A helical minibinder against a Streptomyces SCP2 domain-containing protein

The starting design is a 94-residue minibinder that lays its first two helices against a largely helical face of the target, an SCP2 domain-containing protein from Streptomyces. All structures and effects on binding described here are computed, not measured.

Target sequence: MVTTSGTASFPDESWIGRWIEHVWKDPELCHTGRFSNFLIELVVSDGREIKLTYRAGTLALGDSEESDGETLTLCADLHTWTELFHGPPQPLRHDLLALLKHSQGIELRKGRLTLIRNLRVITRLVELGKNVEIH

Starting binder: GFDGMSDDELEEVLLVIAAVAEALIDRIKKISPDAREKVDKIERLLQKIYDKFAKSDPEERKRILEEGIQALIKFAETMNLEEFAEMFEELLNQ

Structure prediction before any mutation:
């Protein structure tokens, strides 16, 4: 299918769909995340909210009742999300953990223990998102 | 020690533990083509620490962190990755 979404980027649904495809194709994440089950909410300061459920190697759009109450909520302005996923990286703002420490970065609004327990999965999810082509 | 730390500060220590352990796992994967068993071992150790921490009150959390860090130091030493053992030691002796 030829698409006109050559500028599709976070948080466009077509971009998220391709992110989801990268996730289930990644053998490292399929192994590392085989026991992980959580909801991740990505909130843009302009009010947009993306809810994704991760379960055993699969990322899916929307809520799932099977998340076992594990929820992670990350908030930032659109510029920061765009920088994280689409670059270019800046010193001390180059990955999720750096932005979580930054005073003008990503706010961990909810789910610190969820983040910690699933840190390898979550950091890999972000890295896979960086690999999604912007068309 | 961790005496006098709030719950939030203890959780921040746990986040640092997790971040250092992630870097250690990445190093193991780069230097060992048969790293899966070694990575699985440290992942099980980390999950045990996280589960105990989540179920415990603040006083027990301090002990869990101390014991967990000591186990991670020993693991890093067994892997001959002394720079990671030193990182964990610094966290323990802050």
């Amino acid at each position: 299918m030829v698409t006109t979404s050559g500028t599709a980027s976070f948080p466009d649904e077509s971009w998220i769909g391709r992110w989801i495809e990268h996730v289930w194709k990644d053998p490292e994440l399929c192994h590392t995340g085989r026991f992980s089950n959580f909801l991740i909410e990505l909130v843009v300061s302009d009010g947009r909210e993306i809810k994704l459920t991760y379960r055993a190697g699969t990322l899916a759009l929307g809520d799932s009742e099977e998340s076992d109450g594990e929820t992670l909520t990350l908030c930032a302005d659109l510029h920061t999300w765009t920088e994280l996923f689409h670059g270019p990286p800046q010193p001390l703002r180059h990955d999720l953990l750096a932005l979580l420490k930054h005073s003008q970065g990503i706010e961990l609004r909810k789910g610190r223990l969820t983040l910690i327990r699933n840190l390898r999965v979550i950091t890999r999810l972000v890295e896979l998102g960086k690999n999604v082509e912007i068309h | 020690g961790f005496d006098g730390m709030s719950d939030d500060e203890l959780e921040e220590v746990l986040l640092v533990i997790a971040a250092v352990a992630e870097a250690l796992i990445d190093r193991i994967k780069k230097i060992s083509p048969d790293a899966r068993e070694k990575v699985d071992k440290i992942e099980r150790l980390l999950q045990k620490i996280y589960d105990k921490f989540a179920k415990s009150d603040p006083e027990e959390r301090k002990r869990i962190l101390e014991e967990g860090i000591q186990a991670l130091i020993k693991f890093a030493e067994t892997m001959n990755l002394e720079e990671f053992a030193e990182m964990f030691e610094e966290l323990l002796n802050q």

The binder's Leu14, Leu15 and Tyr50 gather around the target's Ile116, and its Phe53 rests on Leu113. Around these nonpolar contacts, the binder's Glu11, Glu43 and Asp51 form salt bridges with the target's Arg112, Arg120 and Arg117, respectively. At one edge, its Arg36 and Asp40 hydrogen-bond to the target's His31. Each variant is compared with the parent sequence, the best design up to that point.

After A54K, the binder is predicted to bind far more loosely. Ala54, in helix 2, has no steady target contact, and the variant cannot be placed reliably. A long, charged side chain may fit poorly here, but the contacts give no explanation.

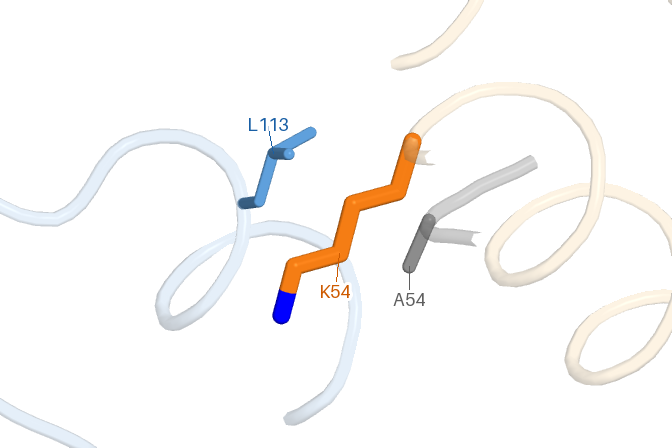
A54K beside the target's Leu113, with the old side chain gray, the new one orange and target residues blue. Only one of the repeated predictions is pictured each time, with dashes for its possible hydrogen bonds; the text counts only contacts that most of the models share.

The combination of A19G, D40N and E43Q is expected to weaken the complex greatly. In the parent, Ala19 grazes the target's Leu97 and Leu119, Asp40 bonds to His31, and Glu43 pairs with Arg120. The variant has no dependable binding mode. Glycine may destabilize helix 1, and the amides remove two negative charges facing an arginine-rich surface, but these effects cannot be separated.

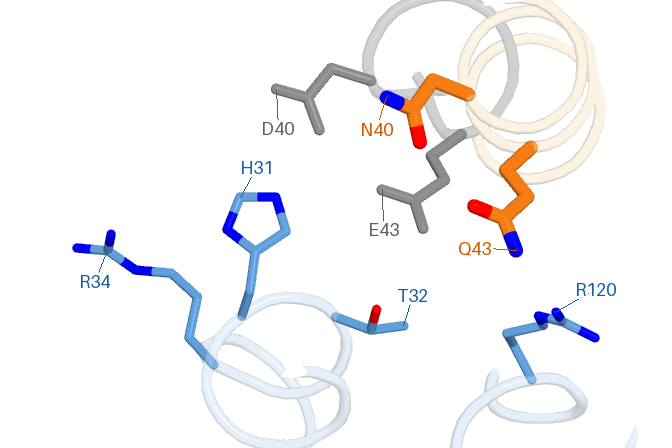
E43Q and D40N with the target's His31, Thr32, Arg34 and Arg120.

Predicted binding with D8Q, R36L and D51E worsens, and the binder's position becomes uncertain. Asp8 only brushes the target's Arg112 in the parent. Leucine cannot reproduce the hydrogen bond from Arg36 to the target's His31, and the longer Glu51 may be poorly spaced for Arg117. Any of the three could contribute.

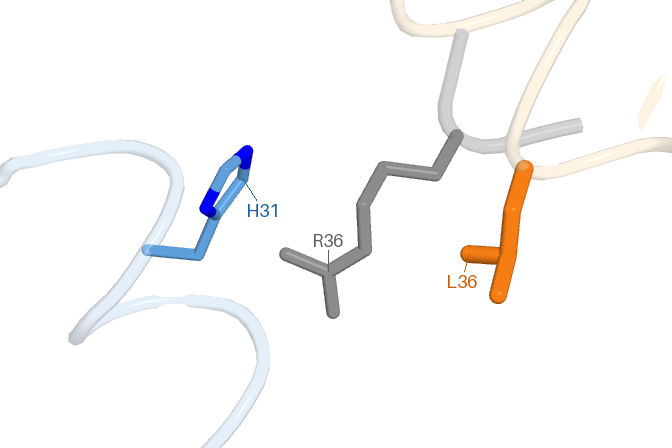
R36L with the target's His31.

According to the prediction, A19W, R36L and Y50Q make the binder much worse at holding the target. No reliable complex emerges. Tryptophan may crowd the space by the target's Leu97 and Leu119, Leu36 again cannot bond to His31, and glutamine lacks the broad ring that Tyr50 lays over Ile116 and Arg117.

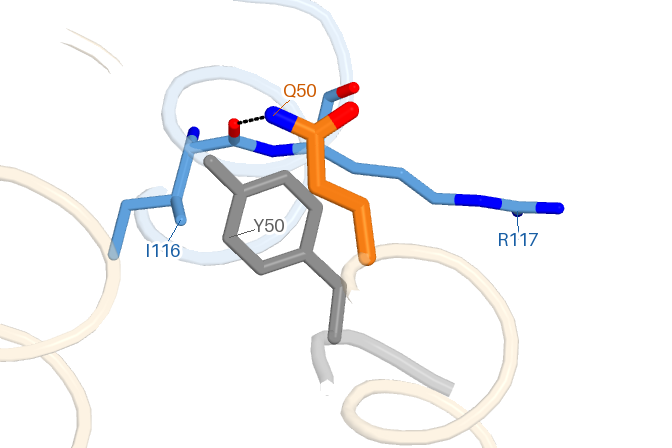
Y50Q with the target's Ile116 and Arg117.

After D26E, the binder is predicted to bind about as before. Asp26, in helix 1, is only marginally in contact with the target's Arg120. Glutamate comes near the like-charged Glu28 of the target and gains no favorable partner, so the parent is kept.

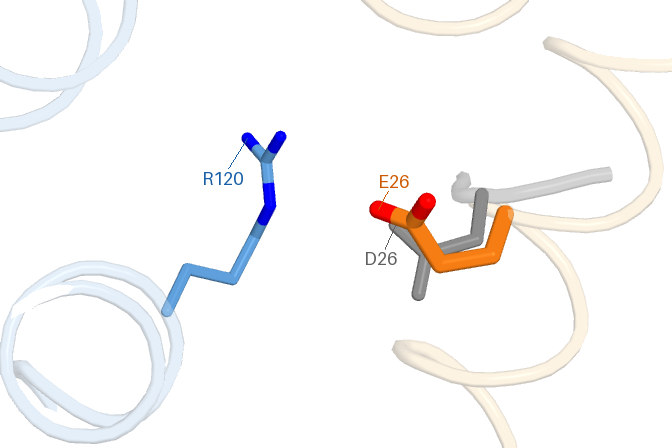
D26E with the target's Arg120.

Together, L15F, E43Q and Q47Y are expected to leave the complex about as stable as it was. Leu15 meets only the target's Ile116, whereas Phe15 also reaches Leu97 and Leu115. Meanwhile, Gln43 loses the salt bridge to Arg120, and Tyr47 trades a hydrogen bond with the backbone of Arg117 for glancing contacts. Gains and losses may cancel, and none of these mutations is retained.

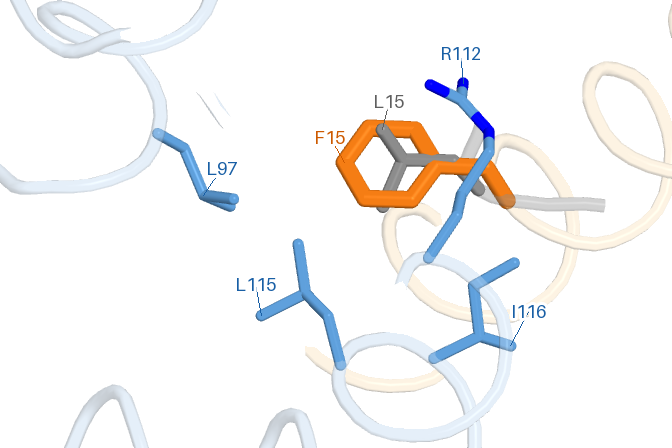
L15F with the target's Leu97, Arg112, Leu115 and Ile116.

Predicted binding with E11I, E22H and K29N holds, and the parent stands. Ile11 still lies against the target's Arg112 but gives up the salt bridge and the contact with Leu113. His22 keeps the contact that Glu22 makes with Arg120 and adds a hydrogen bond. Asn29 loses the pairing of Lys29 with the target's Glu28, but also removes a positive charge near Arg120. The exchanges appear to balance.

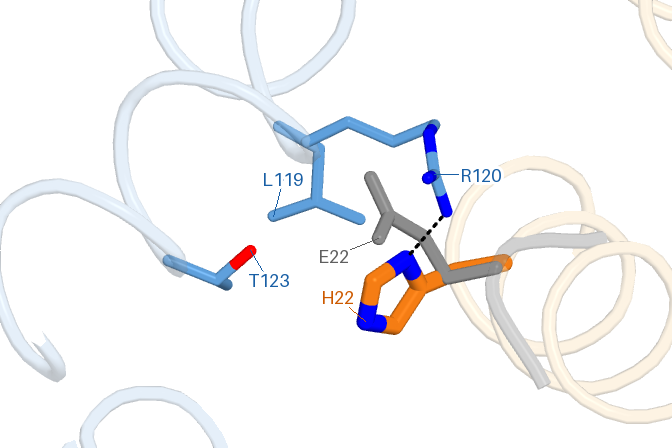
E22H with the target's Leu119, Arg120 and Thr123.

In the prediction, E43D, Q47R and P58L make the binder better at holding the target. Asp43 keeps the salt bridge to the target's Arg120 with a shorter, less flexible side chain. Arg47 gives up the backbone bond to Arg117 and leans on Phe35. Position 58, in helix 3, has no steady target contact with either residue, so any effect there is probably indirect. The credit cannot be divided, and all three enter the parent sequence.

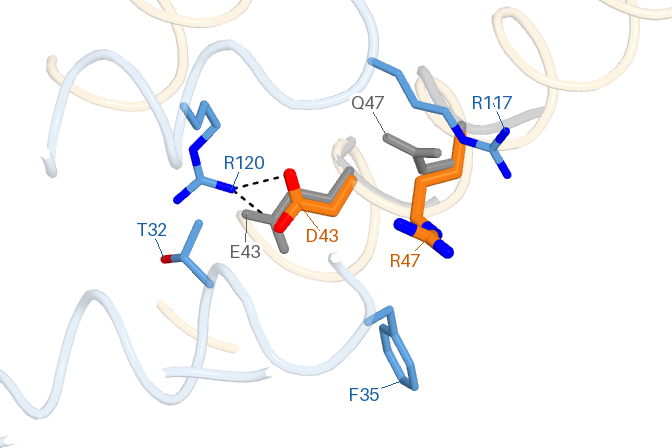
E43D and Q47R with the target's Thr32, Phe35, Arg117 and Arg120.

After L15F and R47L, the binder is predicted to bind more tightly. Phe15 again extends the contact from the target's Ile116 to Leu97 and Leu115, a nonpolar patch well suited to an aromatic ring. Position 47 shifts from Phe35 to Arg117, where leucine can lie along the arginine without bringing a positive charge. Both mutations are carried forward.

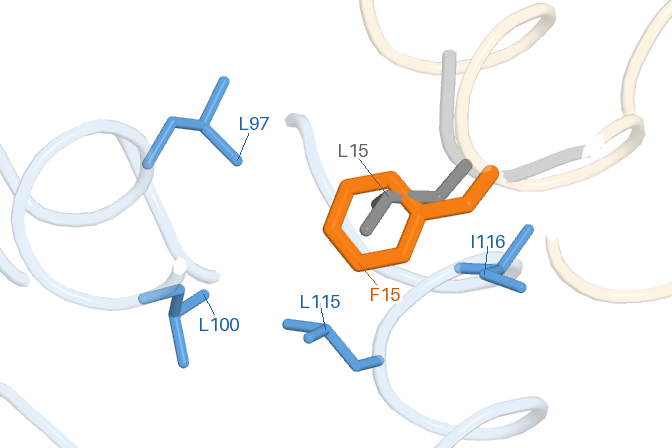
L15F with the target's Leu97, Leu100, Leu115 and Ile116.

The pair F15Y and Y50R is expected to weaken the complex severely. The binder settles in a different orientation: Tyr15 leaves the nonpolar patch and hydrogen-bonds to the backbone of the target's Thr32, while Arg50 has no steady contact. A hydroxyl among leucines and a positive charge beside Arg117 are both plausible causes.

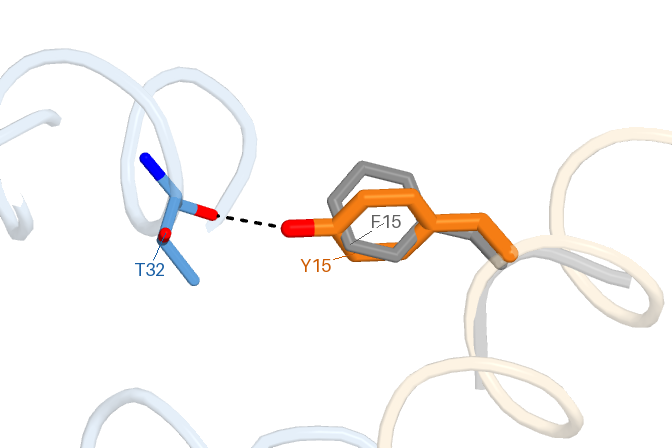
F15Y with the target's Thr32, the old binder superimposed on the variant.

Predicted binding with E12Y, R44L and Y50M worsens sharply, leaving no trustworthy arrangement. In the current parent, Glu12 forms a salt bridge with the target's Arg112, which tyrosine cannot make, and methionine replaces the ring over Ile116 and Arg117. Removing Arg44 from the vicinity of the target's Arg34 should ease repulsion, but any such benefit appears outweighed.

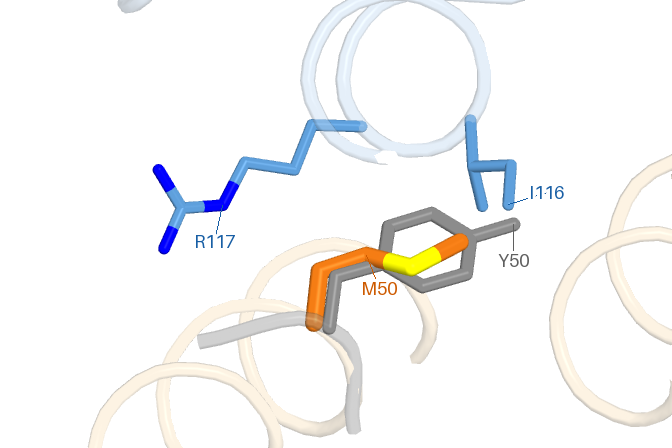
Y50M with the target's Ile116 and Arg117.

According to the prediction, E11D and L47F leave the binder far less able to hold the target, with no clear placement. Aspartate may be too short to lie along the target's Arg112 and Leu113 as Glu11 does, and phenylalanine may fit Arg117 less well than leucine. Yet Ile11 and Tyr47 were tolerated in other combinations, so the size of the loss remains unexplained.

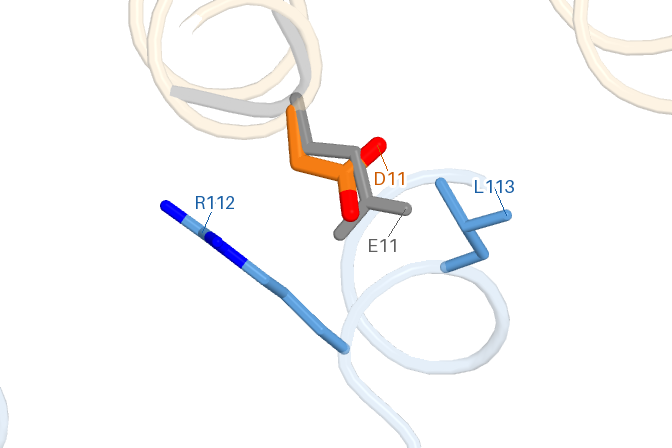
E11D with the target's Arg112 and Leu113, the variant superimposed on the parent.

After D43F, the binder is predicted to bind much more loosely. The salt bridge to the target's Arg120 disappears, and the ring only skims Thr32 and Phe35. Helix 1 also suffers: Phe15 loses the target's Leu97 and Leu115, and Glu22 loses a hydrogen bond to Thr123. Since Gln43 was tolerated in one earlier combination, the ring's bulk may matter as well as the missing charge.

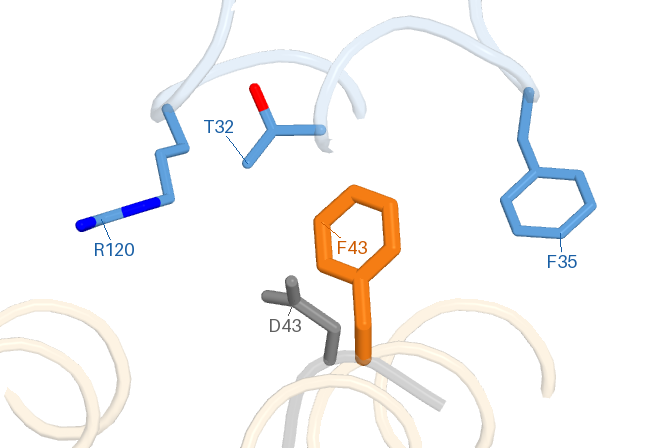
D43F with the target's Thr32, Phe35 and Arg120.

The set E12Q, Y50Q and D51E is expected to weaken the complex greatly, and its geometry cannot be established. The mutations neutralize a partner of the target's Arg112, remove the ring over Ile116, and lengthen the acid paired with Arg117. Every replacement of Tyr50 so far accompanies a large predicted loss, although always alongside other mutations.

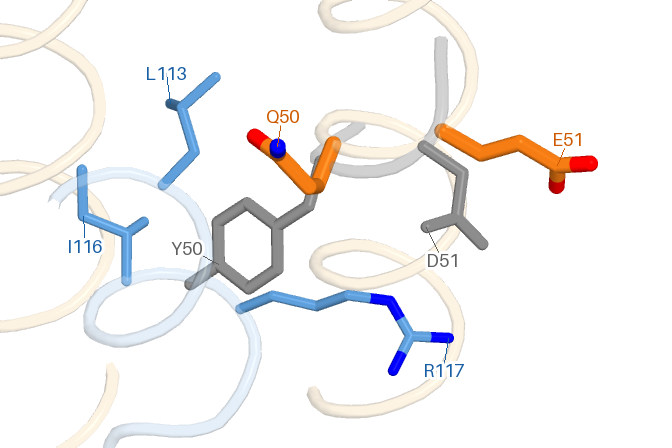
Y50Q and D51E with the target's Leu113, Ile116 and Arg117, the variant superimposed on the parent.

Predicted binding with L47Q worsens. This reversion restores the original hydrogen bond to the backbone of the target's Arg117 in place of leucine's nonpolar contact. Because it is made alone, it shows that leucine is favored over glutamine here, perhaps because the bond does not repay the cost of stripping water from the amide.

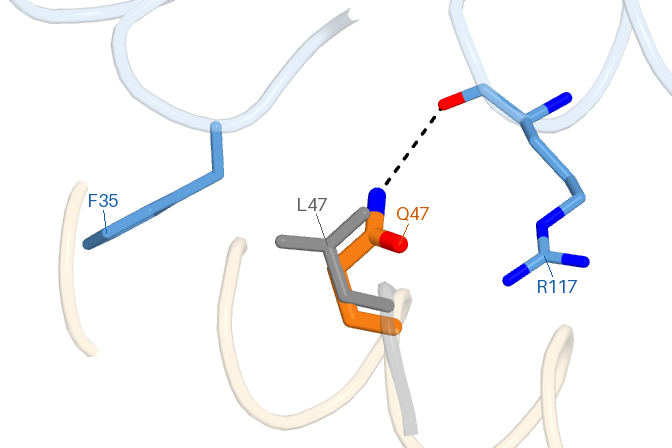
L47Q with the target's Phe35 and Arg117.

In the prediction, E22L makes the binder better at holding the target. Glu22 lies against the target's Arg120 and Thr123 and hydrogen-bonds to the latter. Leucine loses that bond but keeps both contacts, probably covering their nonpolar portions without the cost of partly burying a charge. The mutation is kept.

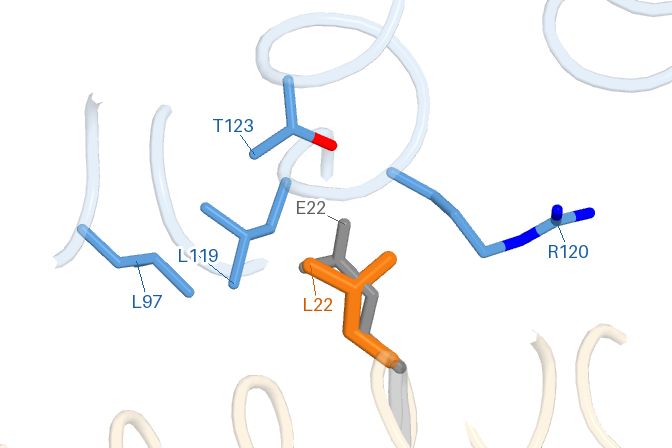
E22L with the target's Leu97, Leu119, Arg120 and Thr123.

This variant is the best overall. It carries L15F, E22L, E43D, Q47L and P58L relative to the start, has a confidently modelled interface, and is predicted to bind far better.

Final binder: GFDGMSDDELEEVLFVIAAVALALIDRIKKISPDAREKVDKIDRLLLKIYDKFAKSDLEERKRILEEGIQALIKFAETMNLEEFAEMFEELLNQ

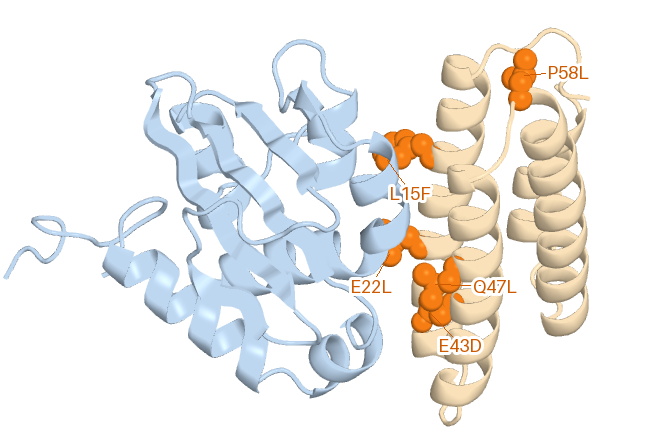
The final complex, with the target pale blue, the binder pale orange and side chains that differ from the start as orange spheres.

The predictions favor a binder that covers the target's nonpolar center. Phe15 lies against Leu97, Leu115, Ile116 and Leu119, with Leu14 and Tyr50 also on Ile116 and Phe53 on Leu113. The support for Phe15 and Tyr50 comes from combined mutations, whereas single mutations favor leucine at binder positions 22 and 47, alongside the target's Arg120 and Arg117, even at the price of a hydrogen bond.

Around that center, the favored design offers acids to the target's arginines: Glu11 and Glu12 to Arg112, Asp51 to Arg117, and Asp43 to Arg120. It also keeps Arg36 and Asp40 against the target's His31. The predictions argue most directly against lysine at binder position 54 and phenylalanine at 43, and more tentatively against replacing Tyr50, adding a hydroxyl to Phe15, or changing Ala19 to glycine or tryptophan.